# Walking an antibody across a PadR-family regulator

The target is a PadR family transcriptional regulator (possibly just one domain of it).

Target sequence: MVPCPEAMRIGSMVKFYTLCLLKEGPKHGYDLLTQLKVKLDSGISTSQVYPFLASLEKHGYIAVKRTGQRGKKVYRLTAEGQLFVNGFLQRFGDLVHLALEPKLRSCTHCGCKLLEGGVQERMGGRKLTFCCHHCAGSFRKMHH

Starting antibody, heavy then light variable domain, each chain numbered sequentially: VH: EVQLVESGGGLVQPGGSLRLSCAASGFSILLHIMHWVRQAPGKGLEWVGWIFALFGLTDYADSVKGRFTISADTSKNTAYLQMNSLRAEDTAVYYCARLGDSSAYWGQGTLVTVSS VL: DIQMTQSPSSLSASVGDRVTITCRASQDIDWYLAWYQQKPGKAPKLLIYSADDLQSGVPSRFSGSGSGTDFTLTISSLQPEDFATYYCQQELTVLKTFGQGTKVEIK

Modelled complex:
Amino acid sequence: MVPCPEAMRIGSMVKFYTLCLLKEGPKHGYDLLTQLKVKLDSGISTSQVYPFLASLEKHGYIAVKRTGQRGKKVYRLTAEGQLFVNGFLQRFGDLVHLALEPKLRSCTHCGCKLLEGGVQERMGGRKLTFCCHHCAGSFRKMHH
Amino acid sequence: EVQLVESGGGLVQPGGSLRLSCAASGFSILLHIMHWVRQAPGKGLEWVGWIFALFGLTDYADSVKGRFTISADTSKNTAYLQMNSLRAEDTAVYYCARLGDSSAYWGQGTLVTVSS
Amino acid sequence: DIQMTQSPSSLSASVGDRVTITCRASQDIDWYLAWYQQKPGKAPKLLIYSADDLQSGVPSRFSGSGSGTDFTLTISSLQPEDFATYYCQQELTVLKTFGQGTKVEIK
């Protein structure tokens, strides 16, 4: 099992929302900073944002392209960056679901957690929970 | 300085198995997607698969899915390509690579020959 | 999957010639395209990324252009060290797709 993400701190919230904004599509650096100030704290500064953008670029998770008049920089997730952001957000979502876990059920086939919904099927006199019809079908196929 | 060094290539019979290694230095493979790309003699480049060790994610080309497995040992900073049920068409130079948008790092390649 | 088609598959040229290689993607890949150079027995070397951005250390005689589906690599004045095989690669997805290659040979 891959270790869980590091504990989130206030500076980590800036990093988190930066990733969310980049996931929406390409952003100018000014637009990123402006949106972060609105969503989190008007006191957010370039020193909290641009070093993180530089780190993302160093790791190949974003690309910088000069576009339009005056050659303004546009930041965009690379294909590898999309995979990184999706994996990171899934781990963050898992932490939220763990806080709700007393109410959660698990898919019998894949183990994912359900708050509500999913598919229930009776097998061998027991009700089994599945996250979707595909998982139920796969389990049935393996245990018929 | 970023370096990638493949090893483990050689001659193997059809149906056999072989494990390739990609030793990385100058960066941590934990934080980067590592690719395997192969090139049959006289042919073009063919992507084989990738691993993102941070999240334990992998994906493979259809031509090798079910036969090849990519793994990583982050304590040794090394990626592996386990090749099973080898076929003659798997004969190629195998490269490991770190492929970013603005940078690309390739190993020197290791030759795998599948022949009876 | 995104297919990349290069043209021509090979060409013969003399030192000093202007060489143009084209690459077409099966779908819109915006400017997510790289060009590589490969010499016999060597690993590929990145020349151009993001369609028209020159990699550090690559001579200025190399240039890239295009967006969407049609891309061009140009060598303005071919040098002896430029005889090699050239590949385009789409950068849009993690599943890397290469063109079939263009071999540039001495005339």
């Amino acid at each position: 099992m891959v270790p869980c993400p590091e504990a989130m701190r206030i500076g980590s919230m800036v990093k988190f929302y930066t990733l969310c904004l980049l996931k929406e599509g390409p952003k100018h650096g000014y637009d990123l900073l402006t949106q972060l100030k609105v969503k989190l704290d008007s006191g957010i500064s370039t020193s909290q944002v641009y070093p993180f953008l530089a780190s993302l670029e160093k790791h190949g998770y974003i690309a910088v392209k000069r576009t339009g008049q005056r050659g303004k920089k546009v930041y965009r997730l690379t294909a590898e960056g999309q995979l990184f952001v999706n994996g990171f957000l899934q781990r963050f979502g898992d932490l939220v679901h763990l806080a709700l876990e007393p109410k959660l059920r698990s898919c019998t086939h894949c183990g994912c957690k359900l708050l509500e919904g999913g598919v229930q099927e009776r097998m061998g006199g027991r009700k089994l929970t599945f996250c979707c019809h595909h998982c139920a079908g796969s389990f049935r196929k393996m245990h018929h | 300085e970023v370096q990638l060094v493949e090893s483990g290539g050689g001659l193997v019979q059809p149906g056999g198995s072989l494990r390739l290694s990609c030793a990385a230095s100058g960066f941590s493979i934990l934080l980067h997607i590592m690719h395997w790309v192969r090139q049959a003699p006289g042919k073009g480049l063919e992507w084989v698969g990738w691993i993102f060790a941070l999240f334990g994610l992998t994906d493979y080309a259809d031509s090798v899915k079910g036969r090849f497995t990519i793994s990583a040992d982050t304590s040794k900073n090394t990626a592996y390509l386990q090749m099973n049920s080898l076929r003659a068409e798997d004969t190629a130079v195998y490269y490991c690579a770190r492929l970013g948008d603005s940078s690309a790092y390739w190993g020197q390649g290791t030759l795998v020959t599948v022949s009876s | 999957d995104i297919q990349m088609t290069q043209s021509p598959s090979s060409l013969s040229a003399s030192v000093g010639d202007r060489v143009t290689i084209t690459c077409r993607a099966s779908q819109d890949i915006d400017w997510y395209l790289a060009w590589y150079q490969q010499k016999p027995g060597k690993a590929p070397k990145l020349l151009i990324y993001s369609a028209d951005d020159l990699q550090s250390g690559v001579p200025s005689r190399f240039s890239g252009s295009g967006s969407g589906t049609d891309f061009t690599l140009t060598i303005s004045s071919l040098q002896p060290e430029d005889f090699a095989t050239y590949y385009c690669q789409q950068e849009l997805t993690v599943l890397k797709t290469f063109g079939q290659g263009t071999k540039v040979e001495i005339k």

The structures and binding outcomes below were all computed; none was measured.

## Step 1: light-chain W31D

The light-chain W31D change was predicted to be neutral for binding to the template, meaning the best design so far, here the starting antibody. The template therefore stayed as it was. Light Trp31, in CDR-L1, had packed on the target's Lys65 and Arg76. Asp31 formed salt bridges with both instead. Probably the new charge pairing roughly made up for the lost aromatic packing.

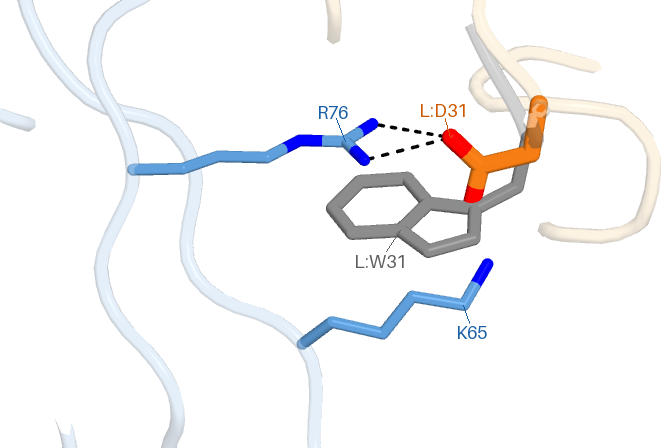
Light-chain W31D beside target Lys65 and Arg76, with the old side chain in gray, the new one in orange and the target's residues in blue. These views use one predicted model apiece and draw its polar contacts as dashes; the text counts only contacts that most of the models share.

## Step 2: light-chain Y32R

The predicted binding outcome for light-chain Y32R, with the template as the point of comparison, was a wash, so the mutation was not kept. In CDR-L1, light Tyr32 had packed on the target's Arg76 and hydrogen-bonded to it. Arg32 sat close to that same arginine, like charge near like charge, but gained a hydrogen bond to the backbone of target Leu77. Heavy Asp101 also lost its packing on target Ala63. The new hydrogen bond may have offset the repulsion.

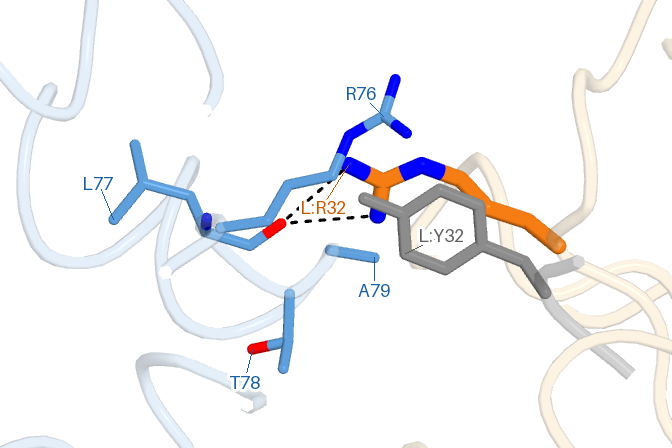
Light-chain Y32R with target residues Arg76, Leu77, Thr78 and Ala79.

## Step 3: light-chain Y32W

Introduced into the template, light-chain Y32W was predicted to produce a gain in binding to the target, and the mutant became the new template. Tyr32 had touched only Arg76 on the target. Trp32 gave up the hydrogen bond but packed on Ala63, Arg76 and Thr78, while its neighbor, light Trp31, also came to pack on Ala63. A likely reason is that the larger aromatic ring covered more of the target's surface.

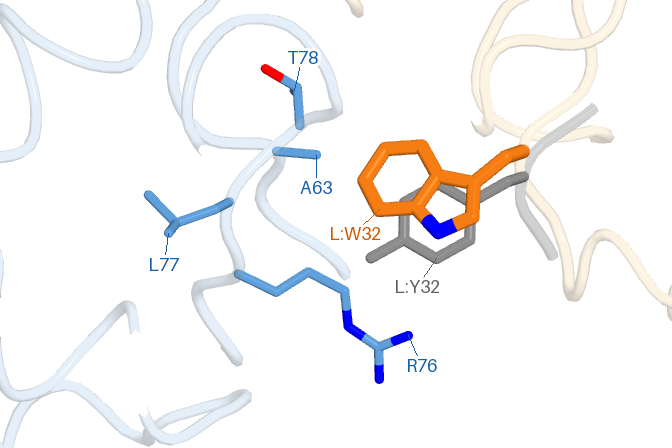
Light-chain Y32W with target residues Ala63, Arg76, Leu77 and Thr78.

## Step 4: light-chain K96R

The light-chain K96R change was predicted to be neutral for binding, and the template was unchanged. Light Lys96, in CDR-L3, made a salt bridge with the target's Glu80, and Arg96 made the same one. Both side chains are positively charged, which probably explains why the swap mattered so little.

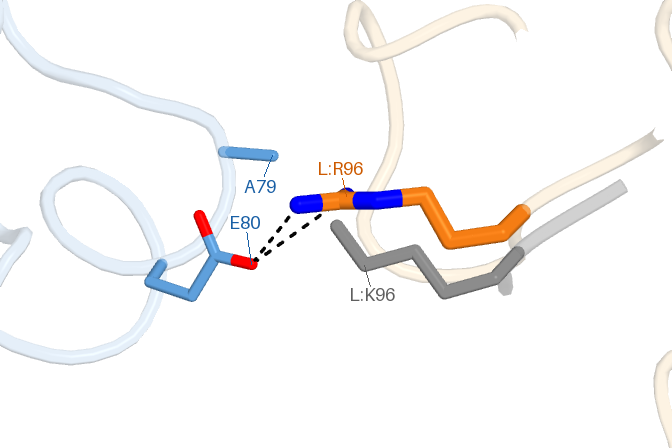
Light-chain K96R with target residues Ala79 and Glu80.

## Step 5: heavy-chain F55Y

The predicted binding outcome for heavy-chain F55Y, with the template as the point of comparison, was a gain, and the mutation was carried forward. Heavy Phe55, in CDR-H2, had packed on the target's Phe84, Gly87, Phe88 and Arg91. Tyr55 still packed on Phe84, Gly87 and Arg91, and its side chain added hydrogen bonds to the backbone of Phe84 and Phe88. Tyrosine keeps the aromatic ring and adds a polar hydroxyl, so those hydrogen bonds plausibly account for the gain.

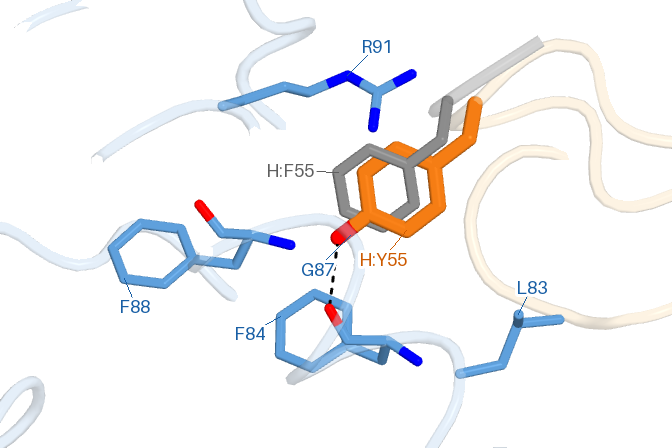
Heavy-chain F55Y with target residues Leu83, Phe84, Gly87, Phe88 and Arg91.

## Step 6: heavy-chain L54Y with light-chain W32I

Introduced into the template together, heavy-chain L54Y and light-chain W32I were predicted to produce a loss in binding to the target, and neither was kept. Heavy Leu54, in CDR-H2, had packed on the target's Phe84; Tyr54 instead packed on Arg91 and hydrogen-bonded to it. Light Ile32 kept Trp32's packing on Arg76 but lost Ala63 and Thr78. Heavy Leu31 also exchanged packing on His59 for packing on Cys4. The smaller, non-aromatic Ile32 may have contributed, but the pair cannot be separated here.

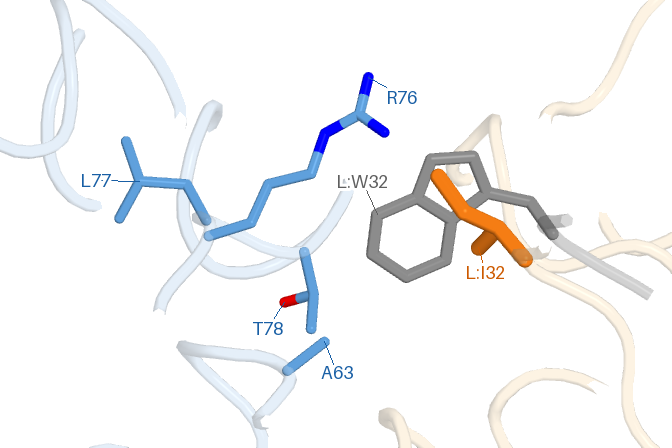
Light-chain W32I, one of this step's two mutations, with target residues Ala63, Arg76, Leu77 and Thr78.

## Step 7: light-chain D53G

The light-chain D53G change was predicted to be neutral for binding, so the template stood. Light Asp53, in CDR-L2, had made a salt bridge with the target's Lys65, and Gly53 had no lasting contact at all. Elsewhere, heavy Ser103 gained a hydrogen bond to the backbone of Lys58 and light Val94 packed on Glu80, while heavy Leu31 lost its packing on His59. Light Asp52 also paired with Lys65 in the template, so Asp53 may have been partly redundant.

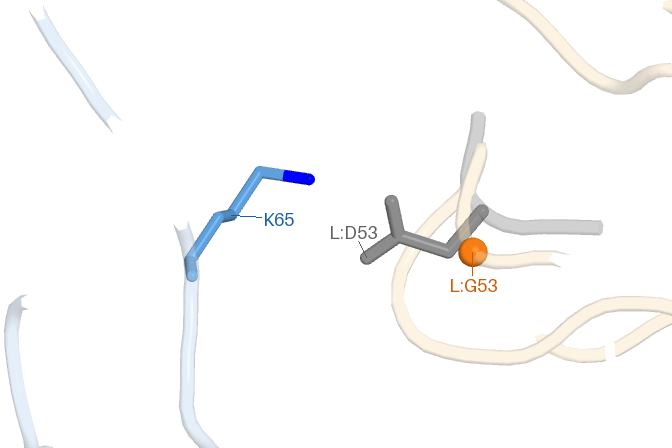
Light-chain D53G with target residue Lys65.

## Step 8: heavy-chain L54V with light-chain L92F

The predicted binding outcome for heavy-chain L54V plus light-chain L92F, with the template as the point of comparison, was a wash, and the template was retained. Heavy Leu54 had packed on the target's Phe84, a contact the shorter Val54 did not hold. Light Leu92, in CDR-L3, had only grazed target Ala79, and Phe92 did no more. The contacts do not show why losing the Phe84 packing cost nothing.

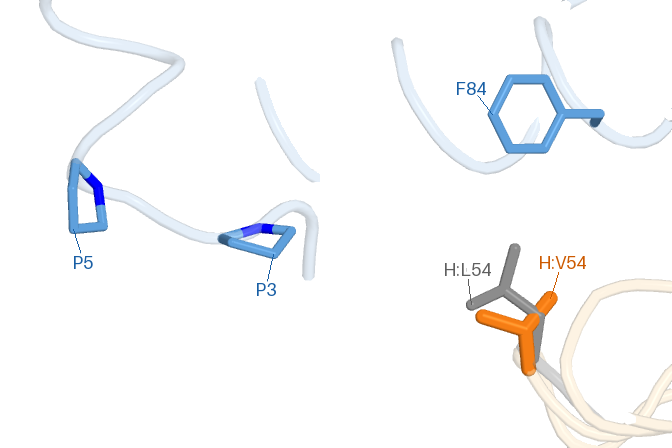
Heavy-chain L54V, one of this step's two mutations, with target residues Pro3, Pro5 and Phe84.

## Step 9: heavy-chain F52P with heavy-chain Y55L

Introduced into the template together, heavy-chain F52P and Y55L were predicted to produce a large loss in binding to the target, and both were dropped. In CDR-H2, heavy Phe52 had packed on the target's Leu83 and Phe84; Pro52 made only slight contact with Leu83. Leu55 packed on Leu83 and Gly87 but lost Tyr55's hydrogen bonds to the backbone of Phe84 and Phe88, along with its packing on Phe84 and Arg91. Heavy Leu54 gained a backbone hydrogen bond to Arg91, and heavy Leu31 lost its packing on His59. Removing two aromatic side chains at once probably stripped away much of the contact with this helix, though the two effects cannot be split.

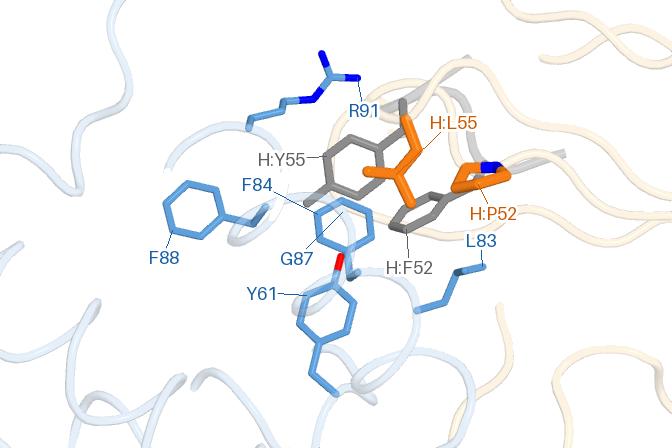
Heavy-chain F52P and Y55L with target residues Tyr61, Leu83, Phe84, Gly87, Phe88 and Arg91.

## Step 10: heavy-chain L54T

The heavy-chain L54T change was predicted to be neutral for binding, leaving the template in place. Thr54 lost Leu54's packing on the target's Phe84 and only brushed Arg91. Other contacts appeared: heavy Arg98 and Ser103 each hydrogen-bonded to the backbone of Lys58, and light Ser50 packed on Lys65. Heavy Leu31 again lost His59. The new contacts may have compensated for the missing packing.

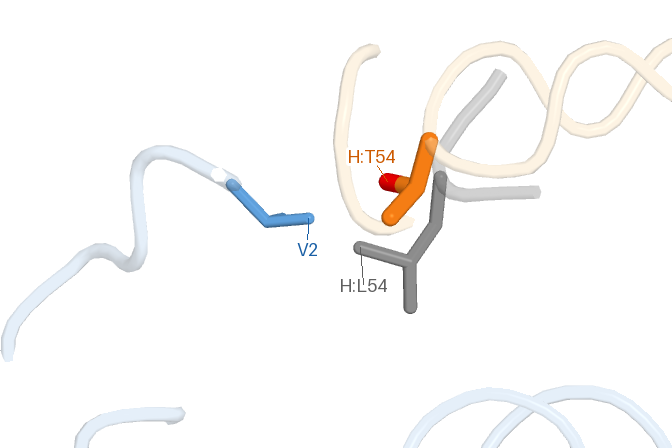
Heavy-chain L54T near target residue Val2, with the old binder laid onto the new pose.

## Step 11: heavy-chain Y55I with light-chain T93Q

The predicted binding outcome for heavy-chain Y55I plus light-chain T93Q, with the template as the point of comparison, was a loss, so the template did not change. Heavy Ile55 kept only the packing on the target's Gly87, losing Tyr55's contacts with Phe84, Phe88 and Arg91. Light Thr93, in CDR-L3, had barely met Ala79, and Gln93 was no different; light Val94 gained packing on Leu83. The loss of tyrosine's ring and hydroxyl is the likelier cause, but this pair was not tested apart.

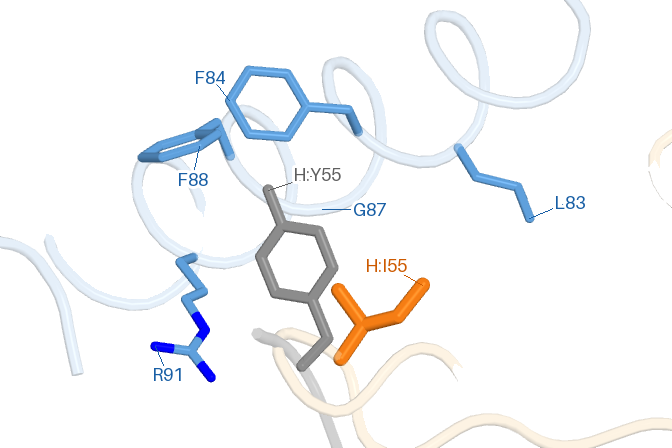
Heavy-chain Y55I, one of this step's two mutations, with target residues Leu83, Phe84, Gly87, Phe88 and Arg91.

## Step 12: heavy-chain L31Y with light-chain W31D

Introduced into the template together, heavy-chain L31Y and light-chain W31D were predicted to produce a gain in binding to the target, and both entered the new template. Heavy Leu31, in CDR-H1, had packed on the target's Pro5, Met8 and His59; Tyr31 kept these, added Cys4, and preserved the backbone hydrogen bond to Tyr61. Light Asp31 replaced Trp31's packing on Ala63, Lys65 and Arg76 with salt bridges to Lys65 and Arg76. Light Ser50 gained a hydrogen bond to Arg76, while light Asp30 lost a salt bridge with it. W31D alone had been neutral in the starting antibody, which hints that L31Y mattered, but the template had changed since then.

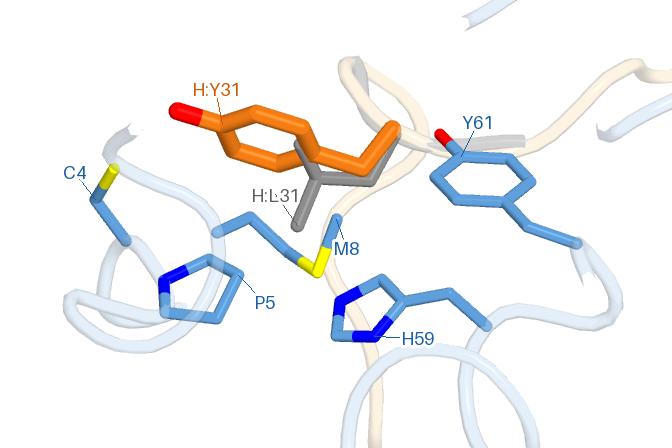
Heavy-chain L31Y, one of this step's two mutations, with target residues Cys4, Pro5, Met8, His59 and Tyr61.

## Step 13: light-chain V94L

The light-chain V94L change was predicted to be neutral for binding, and it was not adopted. Light Val94, in CDR-L3, had packed on the target's Ala79. The longer Leu94 also reached Glu80 and Leu83, while heavy Tyr31 lost its packing on Cys4. That loss may have cancelled the extra contact.

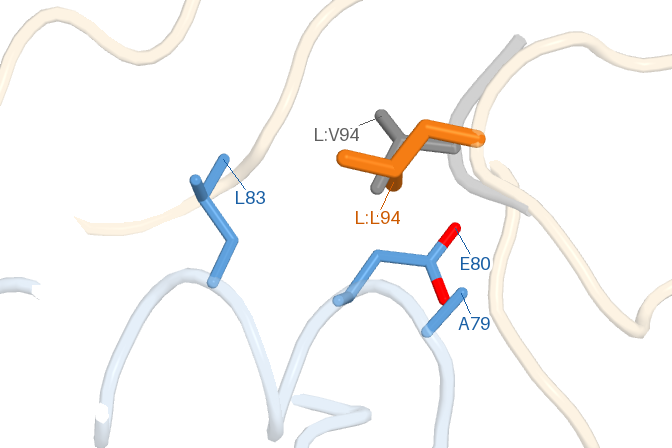
Light-chain V94L with target residues Ala79, Glu80 and Leu83.

## Step 14: heavy-chain L57K

The predicted binding outcome for heavy-chain L57K, with the template as the point of comparison, was a wash, and the template held. Heavy Leu57, in CDR-H2, had packed on the target's Leu83, which Lys57 hardly met. However, heavy Ile33 and light Val94 both gained packing on Leu83, and heavy Leu54 gained a backbone hydrogen bond to Arg91. These neighbors may have covered for the lost greasy contact.

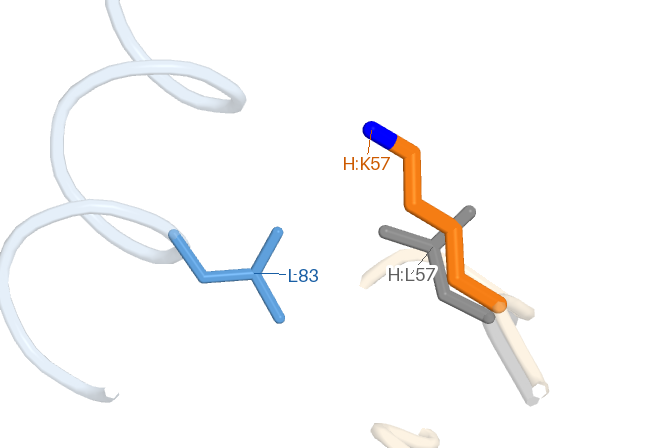
Heavy-chain L57K with target residue Leu83.

## Step 15: heavy-chain I33V

Introduced into the template, heavy-chain I33V was predicted to produce no net change in binding to the target, so it was set aside. Heavy Ile33, in CDR-H1, packed on the target's Glu80, and so did Val33. The two side chains are both hydrophobic and close in size, which fits the result.

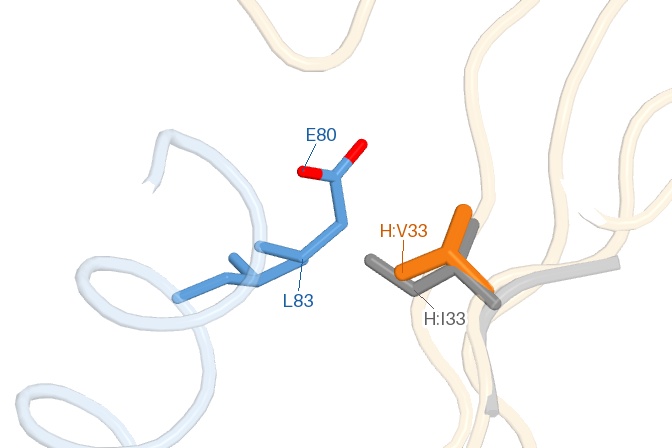
Heavy-chain I33V with target residues Glu80 and Leu83.

## Step 16: light-chain L92D with light-chain K96R

The light-chain L92D and K96R changes, made together, were predicted to be neutral for binding, and the template remained. Light Asp92 touched the target's Ala79 as faintly as Leu92 had. Arg96 kept Lys96's salt bridge with Glu80, as it had when tested alone. With position 92 at the margin and the charge at 96 conserved, little change would be expected.

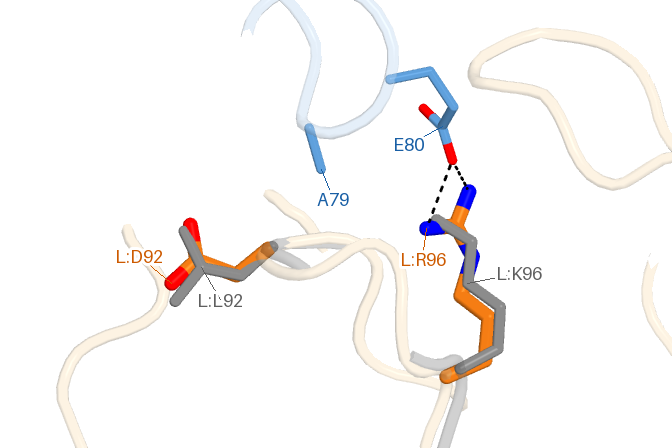
Light-chain L92D and K96R with target residues Ala79 and Glu80.

## Step 17: heavy-chain S28V with light-chain W32T

The predicted binding outcome for heavy-chain S28V plus light-chain W32T, with the template as the point of comparison, was a loss, and neither mutation was kept. Heavy residue 28, in CDR-H1, had no lasting target contact before or after. Light Thr32 only skimmed Arg76, losing Trp32's packing on Ala63, Arg76 and Thr78. Light Asp31 and Ser50 also lost their bonds to Arg76. Heavy Asp101 gained a salt bridge with Arg76 and packing on Thr78, and heavy Ile33 gained packing on Leu83. The loss of the large aromatic ring at light 32 is the likelier cause, though the pair was not separated.

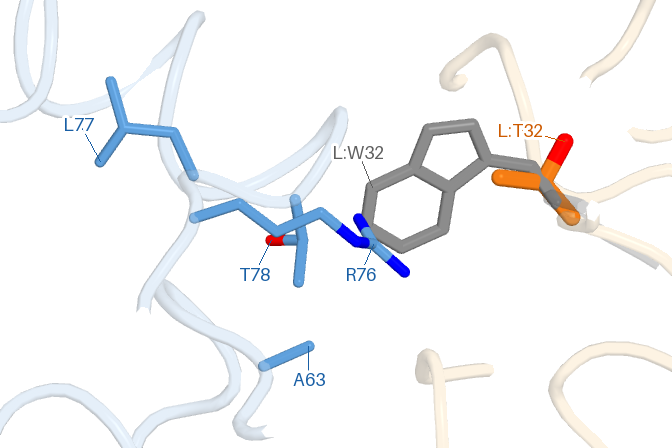
Light-chain W32T, one of this step's two mutations, with target residues Ala63, Arg76, Leu77 and Thr78.

## The best design

The best design was the template set at step 12. It carries heavy-chain L31Y and F55Y and light-chain W31D and Y32W, and was predicted to bind far better than the starting antibody, with moderate confidence in the modelled interface.

Final sequence: VH: EVQLVESGGGLVQPGGSLRLSCAASGFSILYHIMHWVRQAPGKGLEWVGWIFALYGLTDYADSVKGRFTISADTSKNTAYLQMNSLRAEDTAVYYCARLGDSSAYWGQGTLVTVSS VL: DIQMTQSPSSLSASVGDRVTITCRASQDIDDWLAWYQQKPGKAPKLLIYSADDLQSGVPSRFSGSGSGTDFTLTISSLQPEDFATYYCQQELTVLKTFGQGTKVEIK

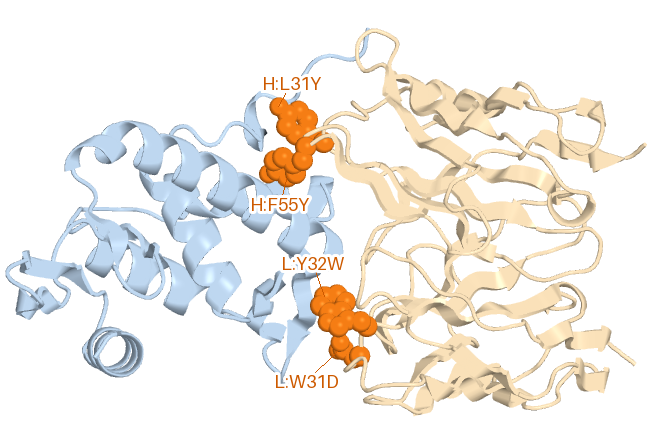
The whole final complex, with the target in pale blue, the binder in pale orange and the side chains that differ from the start as orange spheres.

## What this target wants from a binder

The predictions favor aromatic side chains at a few key places. At heavy 55, tyrosine suits the target's helix around Phe84, Gly87, Phe88 and Arg91: it combines packing with hydrogen bonds to the backbone. Phenylalanine was predicted to be weaker, and leucine and isoleucine appeared only in paired mutations that lost binding. Heavy Phe52 also seems worth keeping, though proline there was tested only alongside Y55L.

At light 32, tryptophan was favored for its broad packing on Ala63, Arg76 and Thr78. Tyrosine was weaker, arginine was no better than tyrosine, and the pairs containing isoleucine or threonine lost binding. At heavy 31, tyrosine looks promising beside Cys4, Pro5, Met8 and His59, but its gain came together with light-chain W31D.

Charge should complement the target. Acidic light residues 31 and 52 face Lys65, and Asp31 also reaches Arg76; Asp53 appears dispensable on its own. At light 96, either lysine or arginine can pair with Glu80.

Several positions look tolerant. Valine or threonine at heavy 54, lysine at heavy 57, valine at heavy 33 and leucine at light 94 all left predicted binding about level. The main things to avoid are small or aliphatic replacements for the aromatics at heavy 55 and light 32.